Q: The target is a Knr4/Smi1-like domain-containing protein from Planctomycetia.

Target sequence: MSVESFLTHVKAPSPMFHCYECGDRSESLALIAPLSHTLGPPADLTAIQLLQEYLGPQADAFVDLYSEHDGFTLYRDRQGDAEGLRFFPVEQWERLTQSMKESFSAMGFEPEEWPEAAVDSLAFGEIPHSGNFLTVKISGSKRGQVFYADHDDFTEEAFAKSLSEFLARIVEDPAQFLYDAGCYTRYSDGSTSAQWIPKQFEAR

Starting minibinder: MSSSLGYADRQYRKKVRAEILAEAKRLIEEEGATEEEAKEYALEFLEEKAEPRQRAAIQRTAELFIKVIARKAQ

Co-folded model of the target and the binder:
């Protein structure tokens, strides 16, 4: 199961990542970053009921995951400002979504101009300090699909067709996933000028 | 997933679009260009400078941002 695989992965001993400066991977000074994960407590009945209401038949993988951990932070750089990828407890999804929508409005966009990732969706995760979010569709034919809401690049395609596919991408190649998500390690403060992107990791 | 969702492609599009938007903003705010004139500049830039497979995606987001720039200038 993709959820079980993912939990095995994030509970394993933390890897050390070789990180290179964003934008010039062949010439950057390499940093070795001890990235770690923080897992929240199990979701309560109210949170599980919210998942069922939001996702209907597509809730199963979310229920499996959130029954173990209601919110979690992945690939946190304990020595730097980077907080990794943050996934929020279910009861916070509507507030996070409102925050995402407010940021698009502040940029000057009307609702009909917002990216596909923001349509019929809830934000369930963010890359802290970046203005970018991970969203899940809650209605329509794309219900349960995971989207990446990049505030600077409005794409129409799903980032993953399901939570299970999303988690499988993390397990299969964490460094590539972090690179694709634009999740910065060390010196990430919401700026793109002093960012390091993991290229590989070492076993402990 | 298509290459259009990868970080490298997103960064390429952002770089090209940032150059377009800087000049479009100047045209609108400093030279009185209309939204339509700024979009025409963007199209000409893309036809000259952008990789063919990326042009449509860059244009789509650029035109939205140009619309916002023009709206704020009013």
């Amino acid at each position: 199961m993709s959820v079980e695989s993912f939990l095995t992965h994030v509970k394993a001993p933390s890897p050390m990542f070789h990180c290179y400066e964003c934008g010039d991977r062949s010439e950057s000074l390499a940093l070795i970053a001890p990235l770690s994960h923080t897992l929240g407590p199990p979701a309560d009945l109210t949170a599980i009921q919210l998942l069922q209401e939001y996702l209907g038949p597509q809730a199963d993988a979310f229920v499996d995951l959130y029954s173990e951990h209601d919110g979690f932070t992945l690939y946190r750089d304990r020595q730097g400002d980077a907080e990794g990828l943050r996934f929020f407890p279910v009861e916070q999804w509507e507030r996070l979504t409102q925050s995402m929508k407010e940021s698009f409005s502040a940029m000057g966009f009307e609702p009909e101009e917002w990216p596909e990732a923001a349509v019929d969706s809830l934000a369930f995760g963010e890359i802290p300090h970046s203005g970018n979010f991970l969203t899940v569709k809650i209605s329509g034919s794309k219900r349960g699909q995971v989207f990446y809401a990049d505030h600077d690049d409005f794409t129409e395609e799903a980032f993953a067709k399901s939570l299970s596919e999303f988690l499988a991408r993390i397990v299969e190649d964490p460094a590539q996933f972090l690179y694709d998500a634009g999740c910065y390690t060390r010196y990430s403060d919401g700026s793109t000028s002093a960012q390091w992107i993991p290229k590989q990791f070492e076993a402990r | 997933m298509s290459s259009s969702l990868g970080y490298a492609d997103r960064q390429y599009r952002k770089k090209v679009r940032a150059e377009i938007l800087a000049e479009a903003k100047r045209l609108i705010e400093e030279e009185g260009a209309t939204e339509e004139e700024a979009k025409e500049y963007a199209l000409e830039f893309l036809e000259e400078k952008a990789e063919p497979r990326q042009r449509a995606a860059i244009q789509r987001t650029a035109e939205l941002f140009i619309k916002v720039i023009a709206r704020k200038a009013q």

A: All structures and binding outcomes here are computed predictions, not assay results.

Q: The starting design is the reference. Its Val68, in helix 3, rests against target Gly108 and Phe109. If Val68→Tyr were the only difference, would binding remain the same?

A: No, it is predicted to fall sharply. No reliable bound structure emerges; perhaps the ring is too bulky to sit so close to the target loop.

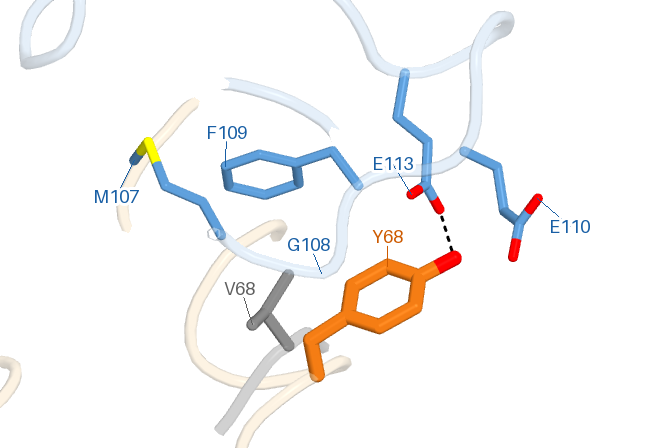
Val68→Tyr near target Gly108 and Phe109, with the old side chain gray, the new one orange and target residues blue. The close-ups each come from a single predicted structure, whose polar contacts are dashed; a bond that most other predictions lack is treated as absent in the text.

Q: Binder Arg10, in helix 1, touches target Tyr148, salt-bridges Asp150 and hydrogen-bonds to the Asp180 backbone. Does binding get worse or better with Arg10→Tyr?

A: Worse, the predictions say. Tyrosine only grazes target Asp150 and Asp153, and binder Lys14 also loses its bridge to Asp150. This acidic patch probably needs the positive charge.

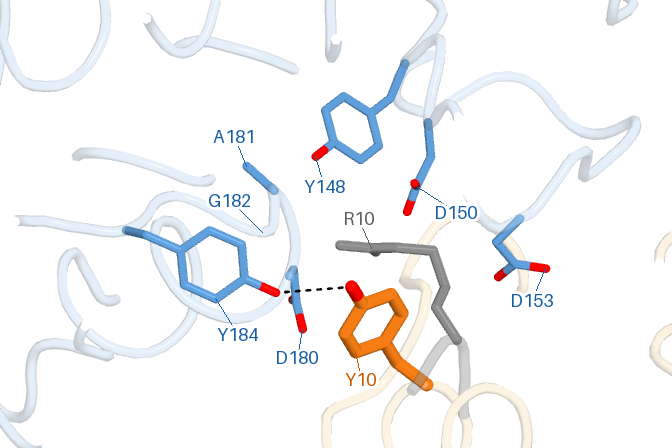
Arg10→Tyr beside target Tyr148, Asp150 and Asp180.

Q: Binder loop residue Leu5 contacts target Thr155, Glu157 and Phe159, while Tyr7 in helix 1 meets target Cys22, Tyr179, Asp180 and Gly182. Is Leu5→Thr + Tyr7→Leu a poorer binder than the reference?

A: No, it is modelled as about equivalent and is not kept. The binder shifts, and Thr5 makes little contact, but Leu7 settles against target Tyr148, Phe159, Phe177 and Asp180, which may compensate.

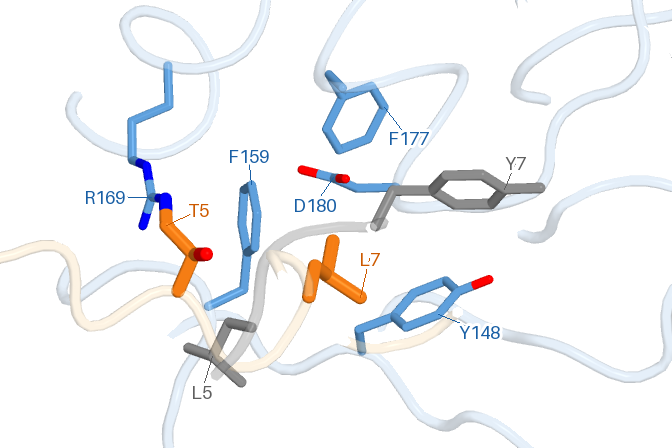
Leu5→Thr + Tyr7→Leu near target Tyr148, Phe159 and Phe177, with the old binder laid onto the new pose.

Q: Phe65, in binder helix 3, lies against target Met107 and Phe109. Is Leu5→Thr + Phe65→Lys affinity-enhancing, affinity-reducing or neutral?

A: Neutral in the predictions, so the reference stands. Thr5 touches target Glu157, while Lys65 still meets target Phe109 and bridges to Asp152. The charge pair may offset lost hydrophobic contact.

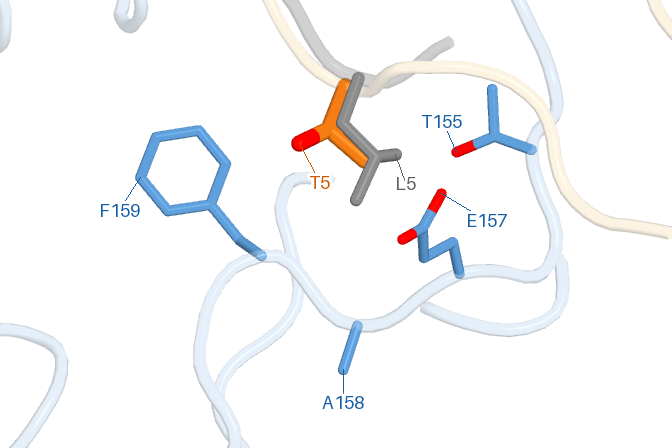
Leu5→Thr beside target Thr155, Glu157 and Phe159.

Q: Does Tyr7→Leu alone, removing the ring beside target Tyr179, improve recognition?

A: No, predicted recognition is essentially unaffected, and tyrosine stays. Leucine again finds target Tyr148, Phe159, Phe177 and Asp180, apparently trading one nonpolar surface for another.

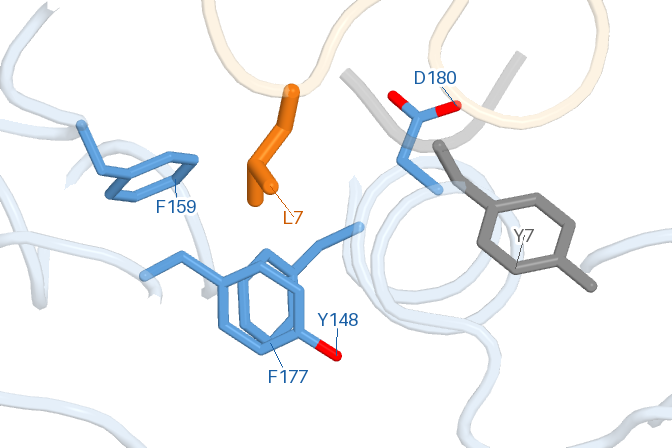
Tyr7→Leu among target Tyr148, Phe159 and Phe177, with the old binder laid onto the new pose.

Q: Binder Arg13, in helix 1, salt-bridges target Asp153, and Lys72, in helix 3, brushes target Met107 and Gly108. Is binding gained or reduced with Arg13→Lys + Lys72→Leu?

A: Reduced, as modelled. Lys13 keeps the bridge, and Leu72 has no lasting contact. This candidate cannot separate their effects.

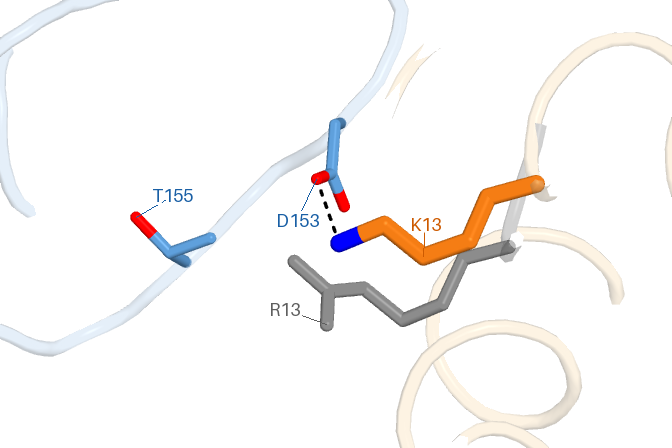
Arg13→Lys beside target Asp153 and Thr155.

Q: If Arg13→Ser, opposite target Asp153, were the only difference, would binding remain the same?

A: No, it is expected to decrease. Serine makes no stable contact, probably because it is short and has no charge to pair with the aspartate.

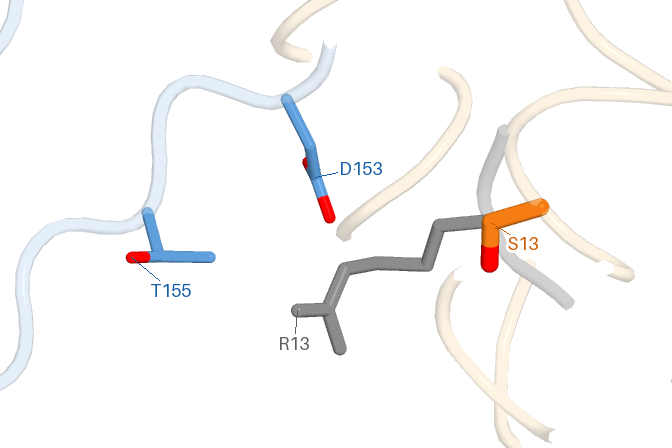
Arg13→Ser near target Asp153 and Thr155.

Q: Binder Lys14, in helix 1, bridges to target Asp150 and touches Asp152 and Asp153. Does binding get worse or better with Lys14→Val?

A: Most likely neither, by the predictions, so lysine stays. Valine touches only target Asp152, suggesting that this salt bridge is dispensable.

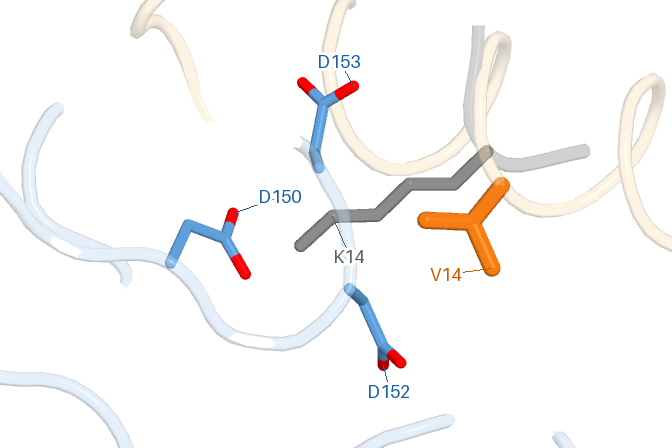
Lys14→Val beside target Asp150, Asp152 and Asp153.

Q: Binder Leu64, in helix 3, sits against target Glu113 and Phe154. Is Leu64→Lys a poorer binder than the reference?

A: No, it is predicted to bind better and becomes the reference. Lysine keeps both contacts and hydrogen-bonds to the backbone of target Glu113 and Trp114, while binder Thr61 gains contact with target Phe154. Lysine's hydrocarbon stem likely stands in for leucine as its amine reaches the backbone carbonyls.

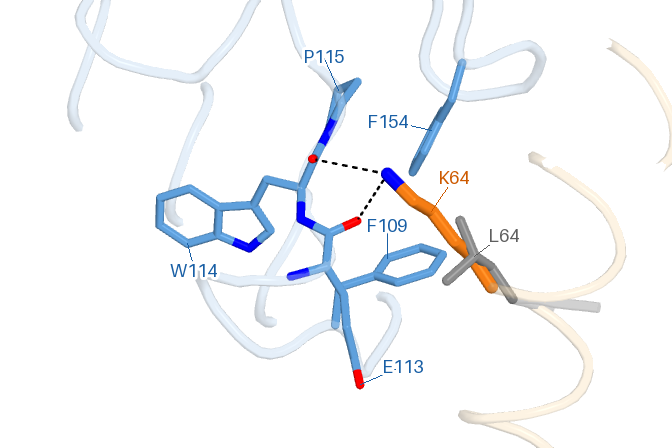
Leu64→Lys beside target Glu113, Trp114 and Phe154.

Q: With Lys64 in place, binder Tyr7 contacts target Tyr179, Asp180, Gly182 and Gln195. How would you classify Tyr7→Leu now?

A: Neutral for predicted affinity, and not adopted. Leucine retains only target Asp180, and binder Ser4 loses its hydrogen bond to target Glu157. The contacts do not explain why this costs so little.

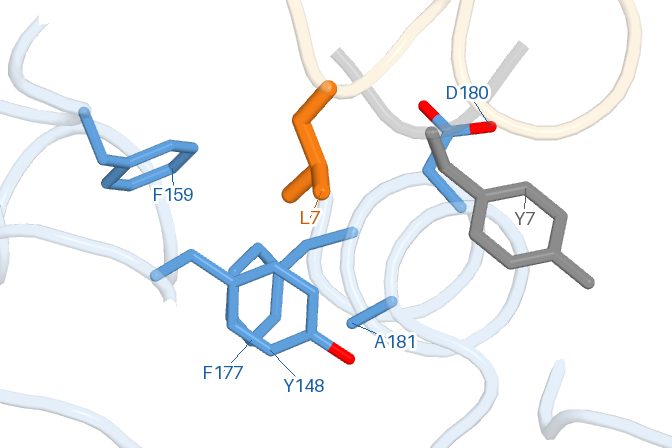
Tyr7→Leu near target Phe177 and Asp180, with the old binder laid onto the new pose.

Q: Binder Arg60, in helix 3, bridges to target Glu156, and binder Phe65 now meets target Met107, Phe109 and Phe154. Does Arg60→Ser + Phe65→Ile improve recognition?

A: No, computed recognition worsens greatly. Ser60 hardly reaches the target, and Ile65 keeps only target Phe109. Thinner packing around target Phe154 may be responsible, though neither mutation is isolated.

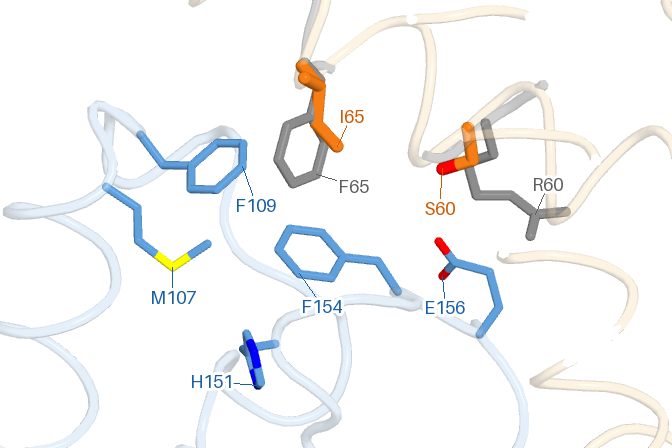
Arg60→Ser + Phe65→Ile near target Phe109, Phe154 and Glu156.

Q: Binder Lys14 now pairs with target Asp152, and Lys67, in helix 3, with target Glu113. Is binding gained or reduced with Lys14→Pro + Lys67→Asn?

A: Greatly reduced, in the prediction. Both salt bridges go, although Asn67 hydrogen-bonds to target Glu113. The binder shifts, losing contacts at Ser4 and Leu5. Since valine is tolerated at position 14, helix distortion by proline is plausible, but Asn67 may contribute.

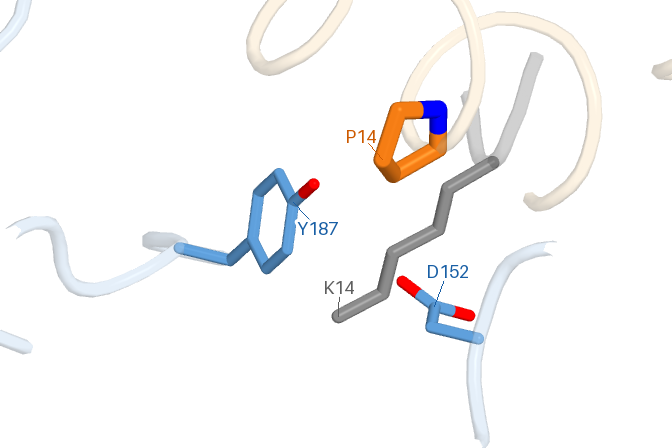
Lys14→Pro near target Asp152 and Tyr187.

Q: Binder Arg17, in helix 1, bridges to target Asp153 and hydrogen-bonds to the Asp152 backbone; binder Val68 still meets target Gly108 and Phe109. Would binding remain the same with Arg17→His + Val68→Ile?

A: No, it is predicted to decrease. His17 only skims target Asp152. Ile68 keeps valine's partners, but binder Thr61 and Lys64 lose some packing. The extra bulk may nudge helix 3, though either mutation could be responsible.

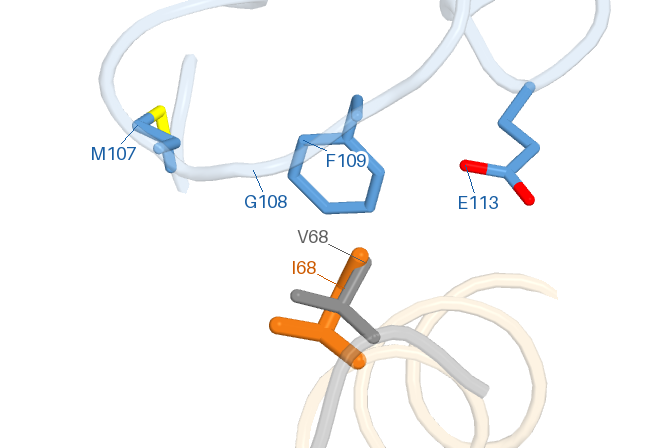
Val68→Ile beside target Gly108, Phe109 and Glu113.

Q: Binder Arg13 still pairs with target Asp153. Does binding get worse or better with Arg13→Lys alone?

A: Worse, as computed. The bridge survives, but binder Ser4 and Arg10 lose some contact. Charge alone seems insufficient; arginine's reach and broad guanidinium group may matter.

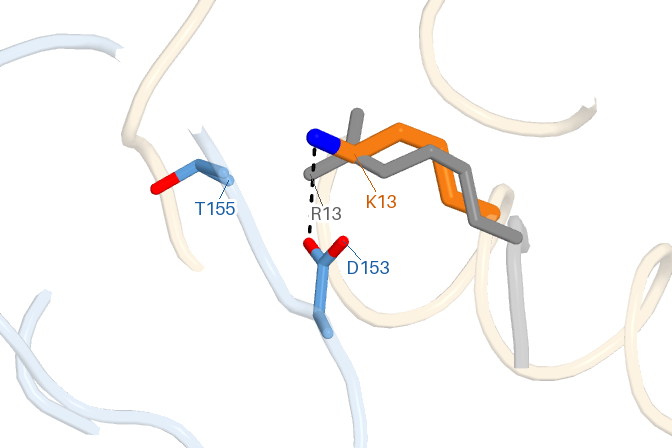
Arg13→Lys with target Asp153 and Thr155.

Q: Arg17→Ile + Arg60→His replaces salt-bridge partners of target Asp153 and Glu156. Is this candidate a poorer binder than the reference?

A: No, it is modelled as a better one and becomes the reference. His60 lies against target Phe154 and Glu156, while Ile17 makes scant contact. Binder Arg13 adds packing against target Asp153, and binder Lys72 hydrogen-bonds to the target's Met107 backbone. Histidine's ring may suit Phe154, but the credit belongs to the pair.

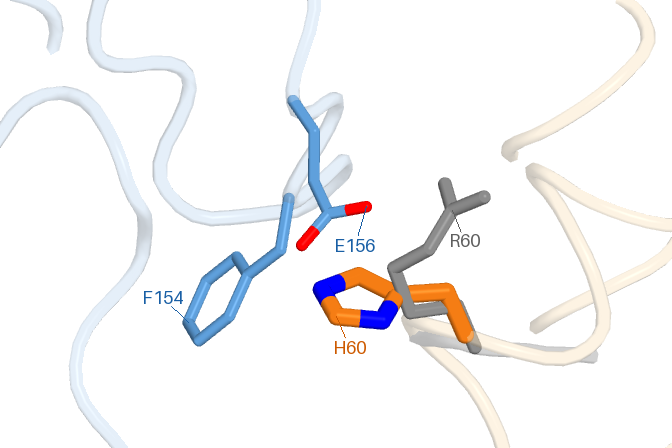
Arg60→His beside target Phe154 and Glu156.

Q: Binder Leu5 now touches target Thr155 and Phe159, and Ala8, in helix 1, grazes target Tyr179. How would you classify Leu5→Thr + Ala8→Glu?

A: Strongly affinity-reducing in the predictions, with no dependable placement of the binder. Thr5 is tolerated in earlier pairings, so glutamate may be repelled by this acidic surface, though it is not examined alone.

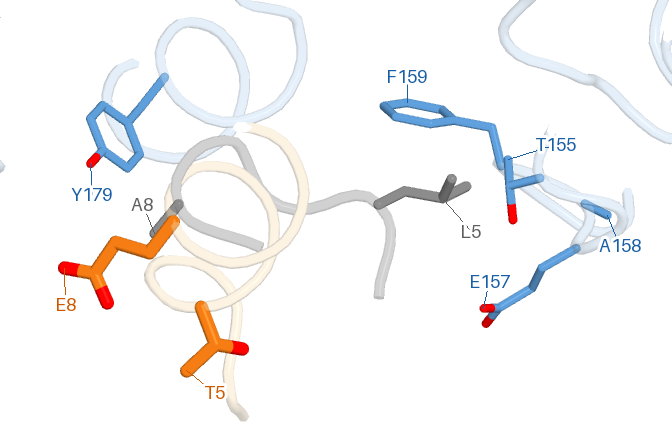
Leu5→Thr + Ala8→Glu near target Thr155, Phe159 and Tyr179, laid onto the reference pose.

Q: Binder Arg10 still engages target Tyr148, Asp150 and Asp180. Does Arg10→Asn improve recognition?

A: No, predicted recognition is far worse, and no convincing complex forms. Like tyrosine, asparagine lacks the long, charged side chain that seems to tie these target residues together.

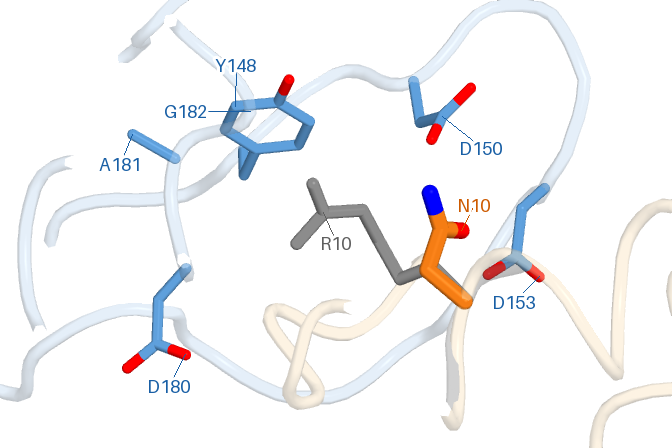
Arg10→Asn near target Tyr148, Asp150 and Asp180, laid onto the reference pose.

Q: Binder Tyr7 now rests on target Tyr179 and Gly182. Is binding gained or reduced with Tyr7→Gln?

A: Sharply reduced, as modelled. The binder moves, and glutamine keeps only target Tyr179. Given that leucine is tolerated, this position probably needs hydrophobic bulk.

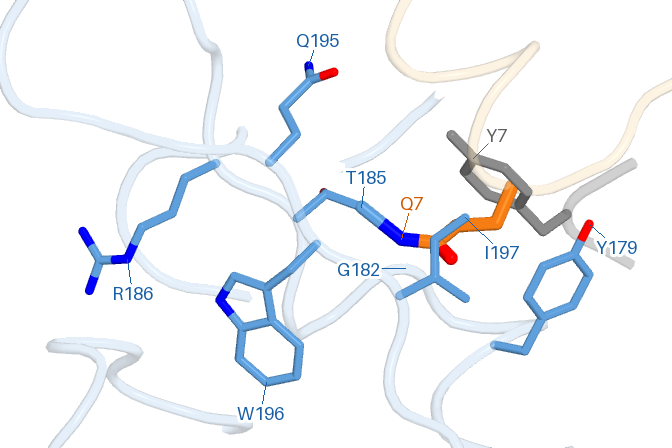
Tyr7→Gln near target Tyr179, Gly182 and Gln195.

Q: Which design comes out best overall?

A: The one carrying Arg17→Ile + Arg60→His + Leu64→Lys. It is predicted to bind far better than the start, with a confidently modelled interface.

Final sequence: MSSSLGYADRQYRKKVIAEILAEAKRLIEEEGATEEEAKEYALEFLEEKAEPRQRAAIQHTAEKFIKVIARKAQ

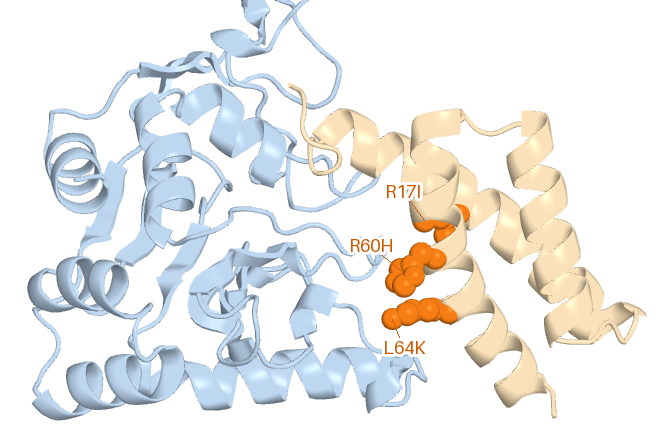
The final complex, with the target pale blue, the binder pale orange and the mutated side chains as orange spheres.

Q: What does this target want from a binder?

A: In helix 1, the predictions favor arginines at 10 and 13, facing target Asp150 and Asp153, and a hydrophobic residue such as tyrosine or leucine at 7. Not every salt bridge seems necessary: those from binder positions 14, 17 and 60 can be given up in some candidates.

In helix 3, they favor lysine at 64 to reach the target backbone, compact valine at 68 against target Gly108 and Phe109, and histidine at 60 beside target Phe154, together with isoleucine at 17 in helix 1.

They argue against replacing either key arginine, or placing glutamine at 7 or a large ring at 68. Glutamate at 8, proline at 14 and smaller side chains at both 60 and 65 also look risky, although that evidence comes only from paired mutations.